Engineer: A phenylalanine on a loop of the target, the immunity protein Imm1 from Cyanophyceae, sits against two loops of this nanobody.

The target is: MFVLDLSVEKWVGPLDEGHLIDNPTWQQIESAICELDGKTKTLVTLGADEETYMTIGGGKGGKYIVSVTFDNIDFYNSVDRSLGSKMEKLVVGGQLGNYPAKISVDLQTALLAAQTFARSGELEESVTWENSESLAMVGSAR

The starting nanobody is: DVQLQESGGGLVQAGGSLRLSCAASGSSLSDYVTGWWRQAPGKEREFVARISISGTIRLADSVKGRFTISIDSAENTLALQMNRLKPEDTAVYYCFAYFFIDYWGQGTQVTVSS

Predicted starting complex, target first:
């Protein structure tokens, strides 16, 4: 597969007891994404190299955010066009954050995006992707 | 969420130096991809420099050898040391942090006179 490692979190209080899996199978990746619960397991990272990776966060309420980069400079989010820019709370990376509703996707969308990226390093064509800069929240950083 | 505030901009003659600072609050900068972008009047925002979460540095070709980016973890600040400034470096400089969405400061003006 294009993806060479799988990073998973497991929060025990303030400590991340997660681990890295080298050369993961799709079944290992799928299980890690499905185990996201928005509590102790809130972030999964699919790595091809230091600059090329997909990050999937969330899990609470069946809501996920998906981020992809190929250079660690420009980032792309999966987008659900039926949703607006109203801010919603989601736990990702063990931290409560505020995210536009439209970058939340369901489990099926997250899994499709992950499968295509894991196998071929491509952005899934049936998923809508937007550059994170176009989604930027000027003023919300306050 | 993280809040970002730039400082250190100003007017400087070509060949001079400036050091920009970005104070972060609300979260540790170590949890973010962090960097600097700039925007000249009438132009699109341009990448300048970034530090990955793992600490790997990338600089735009136009600033390599002249600019240095660093994080002070104890002070939770991001810095951009700018040497050998050129009129082409005139822009508003924005502090930037990324974790699933972009976080931007309000910007600081750098003006390089010839």
């Amino acid at each position: 597969m294009f993806v060479l490692d799988l990073s998973v979190e497991k929060w025990v209080g303030p400590l991340d007891e997660g681990h890295l899996i080298d050369n993961p199978t799709w079944q290992q990746i799928e299980s890690a994404i499905c185990e996201l619960d928005g509590k102790t397991k809130t972030l999964v990272t699919l790595g091809a190299d230091e600059e090329t990776y997909m990050t999937i966060g969330g899990g609470k309420g069946g809501k996920y955010i998906v981020s992809v980069t190929f250079d660690n400079i420009d980032f792309y989010n999966s987008v659900d066009r039926s949703l607006g820019s109203k801010m919603e709370k989601l736990v990702v990376g063990g931290q409560l954050g505020n995210y536009p509703a439209k970058i939340s996707v369901d489990l099926q969308t997250a899994l499709l995006a992950a499968q295509t990226f894991a196998r071929s390093g491509e952005l899934e064509e049936s998923v809508t992707w937007e550059n994170s800069e176009s989604l930027a929240m000027v003023g919300s950083a306050r | 969420d993280v809040q970002l505030q730039e400082s250190g901009g100003g007017l400087v003659q070509a060949g001079g130096s400036l050091r920009l600072s970005c104070a972060a609050s609300g979260s540790s900068l170590s949890d973010y991809v962090t960097g600097w972008w700039r925007q000249a009047p009438g132009k699109e925002r341009e990448f300048v420099a970034r530090i990955s979460i793992s600490g790997t540095i990338r600089l735009a070709d136009s600033v390599k050898g002249r600019f240095t980016i660093s994080i002070d973890s104890a002070e939770n600040t991001l810095a951009l040391q700018m040497n050998r400034l050129k009129p082409e470096d005139t822009a508003v400089y924005y502090c930037f942090a990324y974790f699933f969405i972009d976080y931007w400061g309000q910007g600081t003006q750098v003006t390089v006179s010839s």

Numbering runs sequentially along each chain, with no antibody scheme. How do they meet?

Analyst: That residue is target Phe75, touched by binder Val33 and Tyr98. In CDR3, binder Phe100 lies against target Leu43, Thr55, Ile65, Val92 and Tyr99. In CDR2, binder Arg50 and Arg58 form salt bridges with target Glu51. All structures and outcomes here are computed, with none measured experimentally.

Engineer: Do valine 33 to histidine and tyrosine 98 to leucine tend to improve or spoil binding?

Analyst: They are predicted to spoil it badly. Both original residues touch target Phe75, and Tyr98 also hydrogen-bonds to target Ser67. The variant has no reliable placement, so I can't describe new contacts or blame either edit alone. The start remains the working design.

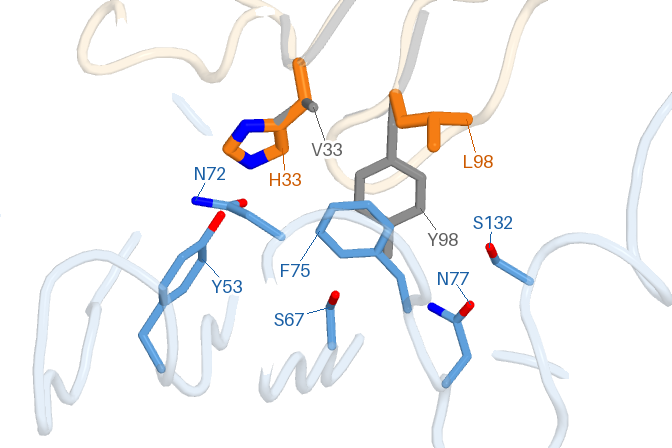
Valine 33 to histidine and tyrosine 98 to leucine, overlaid on the starting pose near target Ser67 and Phe75, with old side chains gray, new ones orange and target residues blue. Each close-up shows one of several predicted models, with close polar atoms joined by dashes; a bond that most other predictions lack is treated as absent in the text.

Engineer: Would threonine 56 to serine with aspartate 102 to serine help or hurt?

Analyst: Help, by the prediction, and both are kept. In CDR2, Ser56 gives up threonine's hydrogen bond to target Glu50. In CDR3, Ser102 still bonds to target Ser132, while it and binder Trp104 gain backbone hydrogen bonds to target Met137, with Trp104 also reaching Gly139. Removing a negative charge beside target Glu133 may let the backbones pair, though the edits aren't separated.

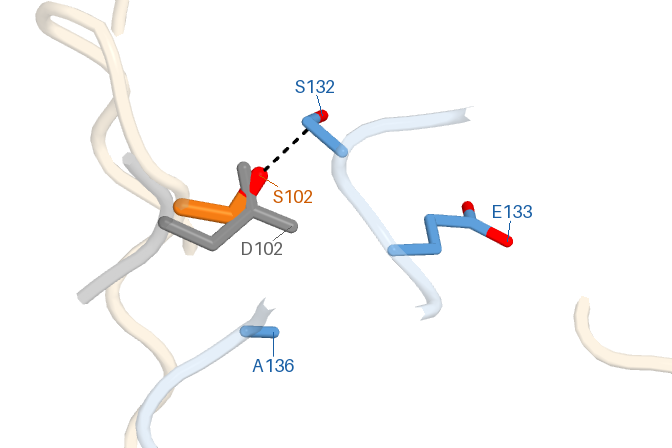
Aspartate 102 to serine, beside target Ser132, Glu133 and Ala136.

Engineer: Does phenylalanine 96 to isoleucine with isoleucine 101 to threonine outperform the working design?

Analyst: No, it is predicted to underperform. Binder position 96 loses target Phe75. Ile101 touches target Tyr99, Pro100 and Met137, whereas the smaller, polar threonine keeps only Tyr99. The backbone bonds to Met137 and Gly139 vanish too, suggesting that hydrophobic packing supports them.

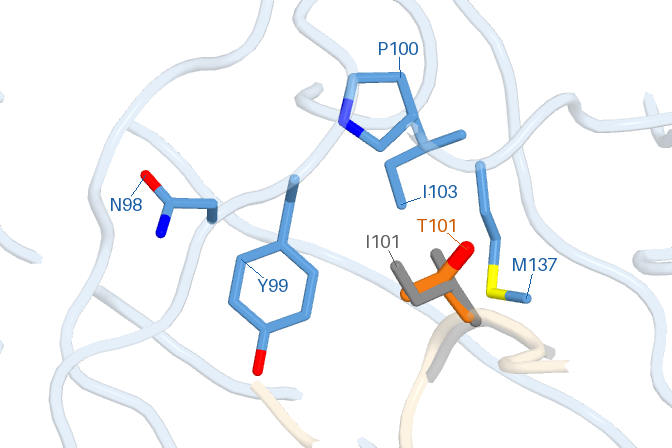
Isoleucine 101 to threonine, near target Tyr99, Pro100 and Met137.

Engineer: With phenylalanine 99 to tyrosine and tyrosine 103 to arginine, is the binder stronger or weaker?

Analyst: Weaker, as modelled. Binder Phe99 rests on target Leu43 and Val92, which tyrosine only grazes. Arg103 loses the old ring's contact with target Met137, and binder Asp1 lets go of target Asn98. Both edits add polarity against greasy surfaces, so either could be responsible.

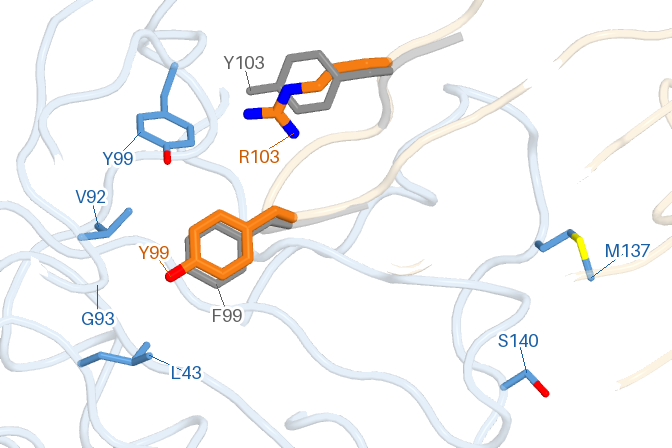
Phenylalanine 99 to tyrosine and tyrosine 103 to arginine, near target Leu43, Val92 and Met137.

Engineer: Might phenylalanine 100 to methionine be expected to bind more poorly?

Analyst: No, it is expected to bind better, and it joins the working design. Methionine keeps target Thr55, Ile65, Val92 and Tyr99 and the backbone bond to Asn77, but loses Leu43, Ile56 and Ser67. Binder Ser102 gains a backbone bond to target Ser132. Perhaps a flexible chain fits this pocket more comfortably than a rigid ring, despite touching less of it.

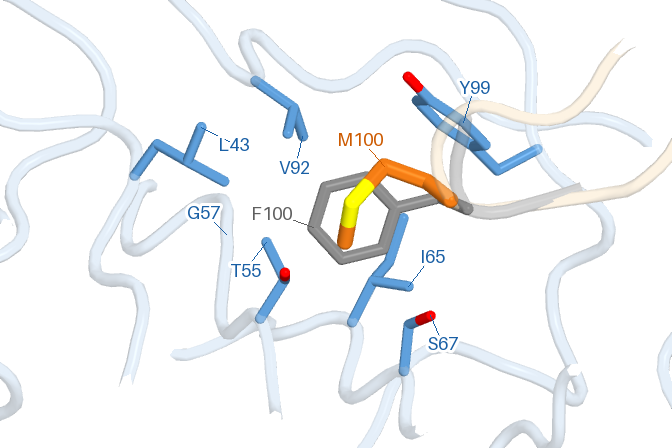
Phenylalanine 100 to methionine, among target Leu43, Thr55, Ile65, Val92 and Tyr99.

Engineer: Compare serine 56 to arginine plus tyrosine 98 to arginine with the working design. Which binds more tightly?

Analyst: Neither; the predictions look equivalent, so nothing is adopted. Arg56 makes a salt bridge with target Glu50, but binder Arg58 loses its bridge to Glu51. Arg98 stays against target Phe75 and bonds to Ser67 and Asn77, while leaving Ser132. The gains and losses may cancel.

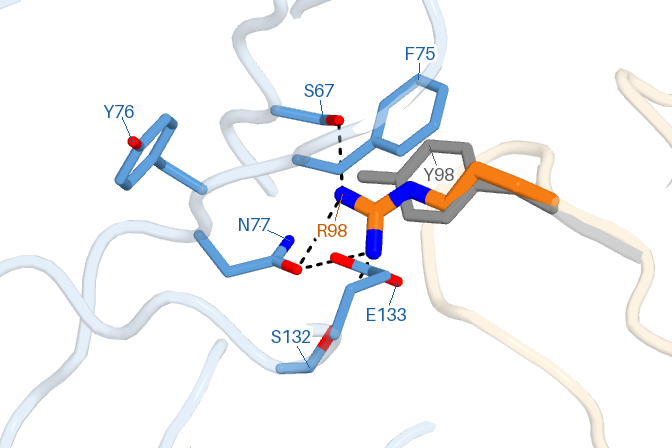
Tyrosine 98 to arginine, near target Ser67, Phe75 and Asn77.

Engineer: Does tyrosine 103 to proline improve or spoil binding?

Analyst: It spoils predicted binding severely. Tyr103 lies against target Met137, and the proline variant yields no dependable pose. Proline removes the ring and constrains the backbone between binder Ser102 and Trp104, which plausibly disrupts their pairing with the target.

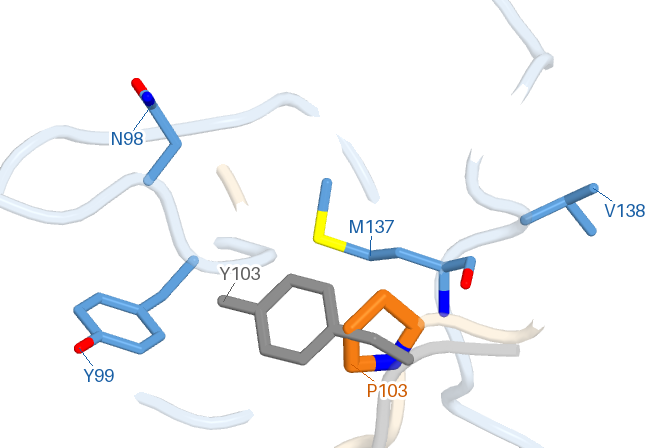
Tyrosine 103 to proline, overlaid on the earlier pose near target Tyr99 and Met137.

Engineer: Would tyrosine 98 to valine with methionine 100 to isoleucine help or hurt?

Analyst: Hurt, and greatly, in the prediction. Val98 still touches target Phe75 but reaches neither Ser67 nor Ser132, and Ile100 loses target Thr55. These shorter side chains branch close to the backbone and may fill the site poorly, though their separate effects are unknown.

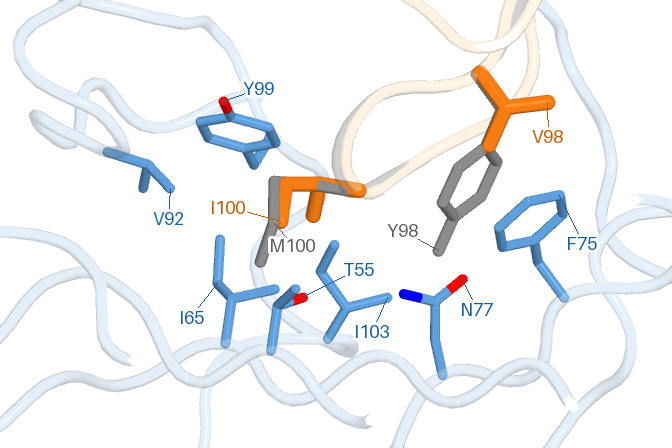
Tyrosine 98 to valine and methionine 100 to isoleucine, near target Thr55, Ile65 and Phe75.

Engineer: Is it correct that phenylalanine 99 to tyrosine, by itself, outperforms the working design?

Analyst: No, its predicted binding is weaker. Firm contact with target Leu43 and Val92 again fades to a light touch. The added hydroxyl is the only difference, so this patch probably prefers a purely nonpolar ring.

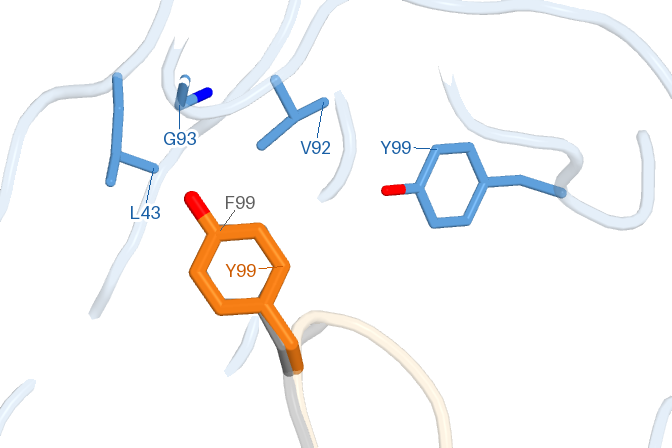
Phenylalanine 99 to tyrosine, beside target Leu43, Val92 and Gly93.

Engineer: Would you call serine 102 to phenylalanine stronger or weaker?

Analyst: Neither; it is computed to be comparable, and serine stays. The ring trades hydrogen bonds to target Ser132 and Met137 for packing against Phe75, Ser132 and Glu133. That packing may make up for the lost bonds.

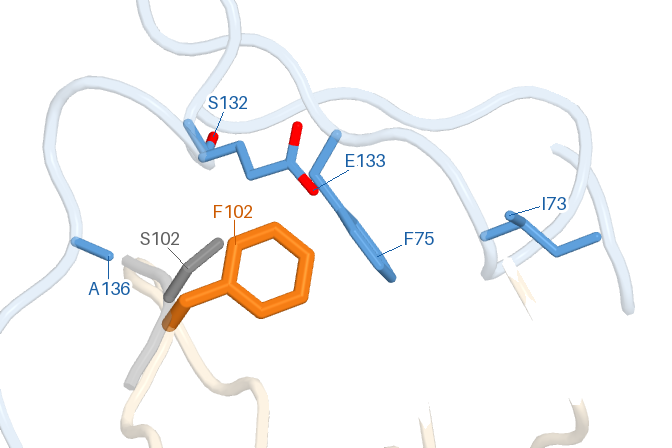
Serine 102 to phenylalanine, near target Phe75, Ser132 and Glu133.

Engineer: Might valine 33 to tyrosine bind more poorly?

Analyst: Yes, much poorer binding is expected. This CDR1 residue keeps target Phe75 and adds Asn72, but binder Arg50 loses its packing on Asn72 and its bond to the backbone of target Asp71. Binder Ser54 also loses target Glu50. The larger side chain seems to crowd out CDR2.

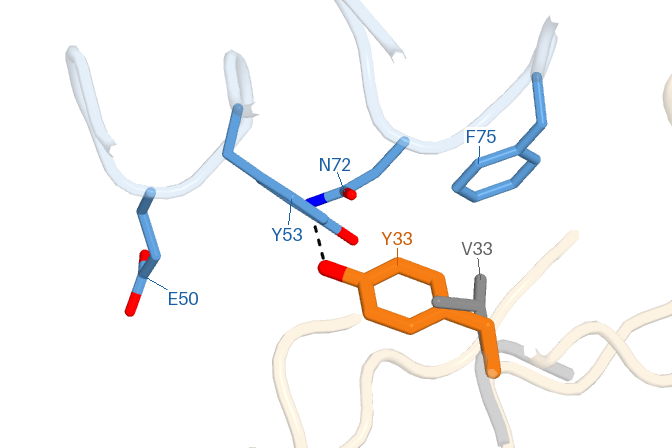
Valine 33 to tyrosine, near target Glu50, Asn72 and Phe75.

Engineer: Which binds more tightly, valine 33 to phenylalanine with serine 102 to proline, or the working design?

Analyst: The working design, by a wide predicted margin. Phe33 also reaches target Asn72, and binder Arg50 again loses Asp71. Pro102 touches target Ser132 but makes none of serine's hydrogen bonds. Crowding at 33 fits the previous round, although proline may contribute.

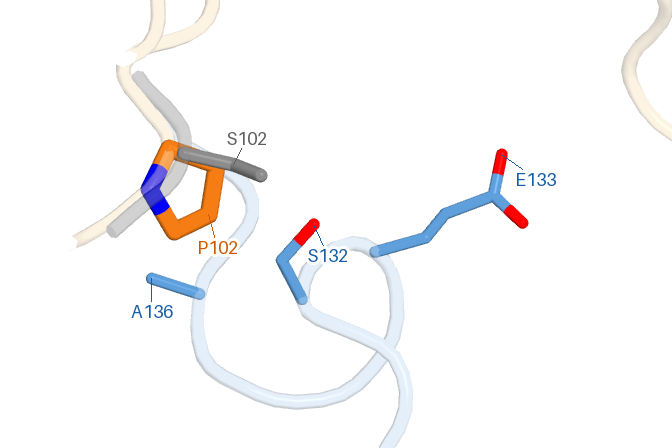
Serine 102 to proline, beside target Ser132, Glu133 and Ala136.

Engineer: Do arginine 50 to tryptophan, serine 102 to leucine and tyrosine 103 to serine improve or spoil binding?

Analyst: They are predicted to spoil it. Trp50 keeps the bond to target Asp71 but cannot form a salt bridge with Glu51. Leu102 lies against target Ser132, Glu133 and Ala136 without bonding to Met137, and Ser103 has no lasting contact. The lost charge and the lost ring are both plausible causes.

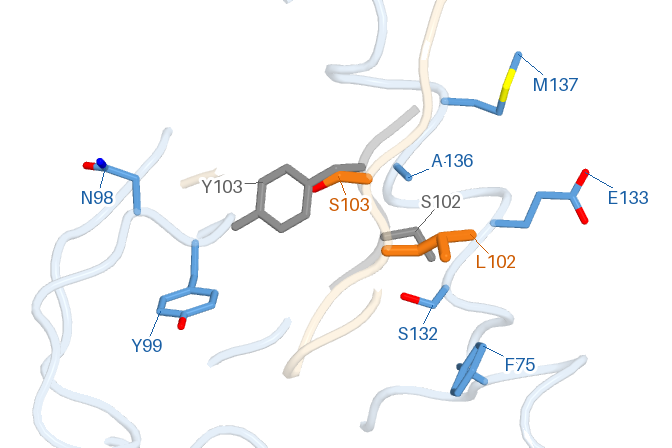
Serine 102 to leucine and tyrosine 103 to serine, near target Ser132, Ala136 and Met137.

Engineer: Would methionine 100 to phenylalanine, isoleucine 101 to arginine and serine 102 to glycine help or hurt?

Analyst: Hurt, according to the prediction. Phe100 touches more of the pocket, including target Leu43 and Gly57. Arg101 bonds to the backbone of target Asn98 but leaves Met137, and Gly102 merely brushes Ala136. The reversal at 100 already looks unfavorable from the earlier round, and the loosened hold around Met137 may add to it.

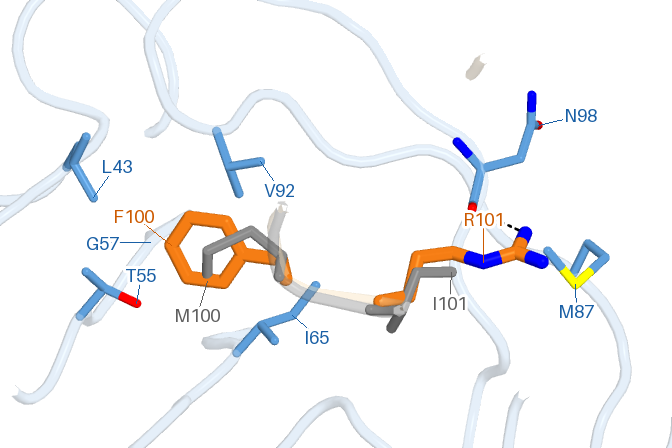
Methionine 100 to phenylalanine and isoleucine 101 to arginine, near target Leu43, Ile65, Val92 and Asn98.

Engineer: Does aspartate 31 to tyrosine, with isoleucine 53 to arginine and tyrosine 98 to phenylalanine, outperform the working design?

Analyst: Yes, it is predicted to, and all three are kept. In CDR1, Tyr31 settles against target Gln95, which aspartate only skims. In CDR2, Arg53 lightly touches target Tyr53, where isoleucine has no stable contact. Phe98 swaps the hydrogen bond to target Ser67 for packing and retains Phe75 and Ser132. Binder Met100 gains target Leu43, and Ile101 gains target Ile103 and Leu135. Closer packing may explain the result, but no single edit can take the credit.

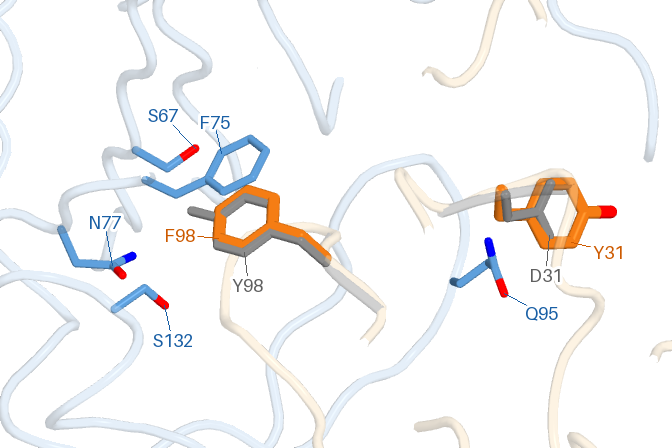
Tyrosine 98 to phenylalanine and aspartate 31 to tyrosine, near target Ser67, Phe75, Gln95 and Ser132.

Engineer: Which design comes out best overall?

Analyst: That one, with a confidently modelled interface and far better predicted binding than the start: DVQLQESGGGLVQAGGSLRLSCAASGSSLSYYVTGWWRQAPGKEREFVARISRSGSIRLADSVKGRFTISIDSAENTLALQMNRLKPEDTAVYYCFAFFMISYWGQGTQVTVSS

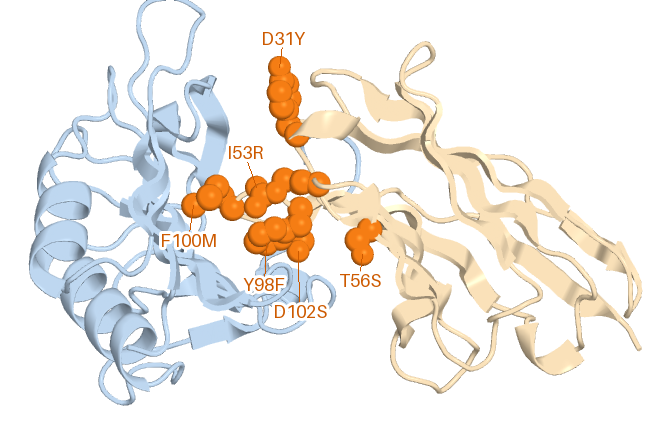
The whole final complex, with the target pale blue, the binder pale orange and side chains differing from the start as orange spheres.

Engineer: So what does this target want from a binder?

Analyst: The predictions favor a hydrophobic CDR3: Phe98 against target Phe75, Phe99 on Leu43 and Val92, flexible Met100 in the pocket by Ile65, and Ile101 against target Tyr99 and Pro100. Next come a small serine at binder 102, though phenylalanine is tolerated, and a ring at 103 on target Met137, with the backbone free to pair with Met137 and Gly139. They also favor a small Val33, leaving room for binder Arg50 to bridge to target Glu51 alongside Arg58.

The clearest things to avoid are bulk at binder 33, a hydroxyl on the ring at 99 and proline at 103. Shorter aliphatic residues at 98, polar ones at 101 and loss of the charge at 50 also look unfavorable, but those appear only in combination with other edits.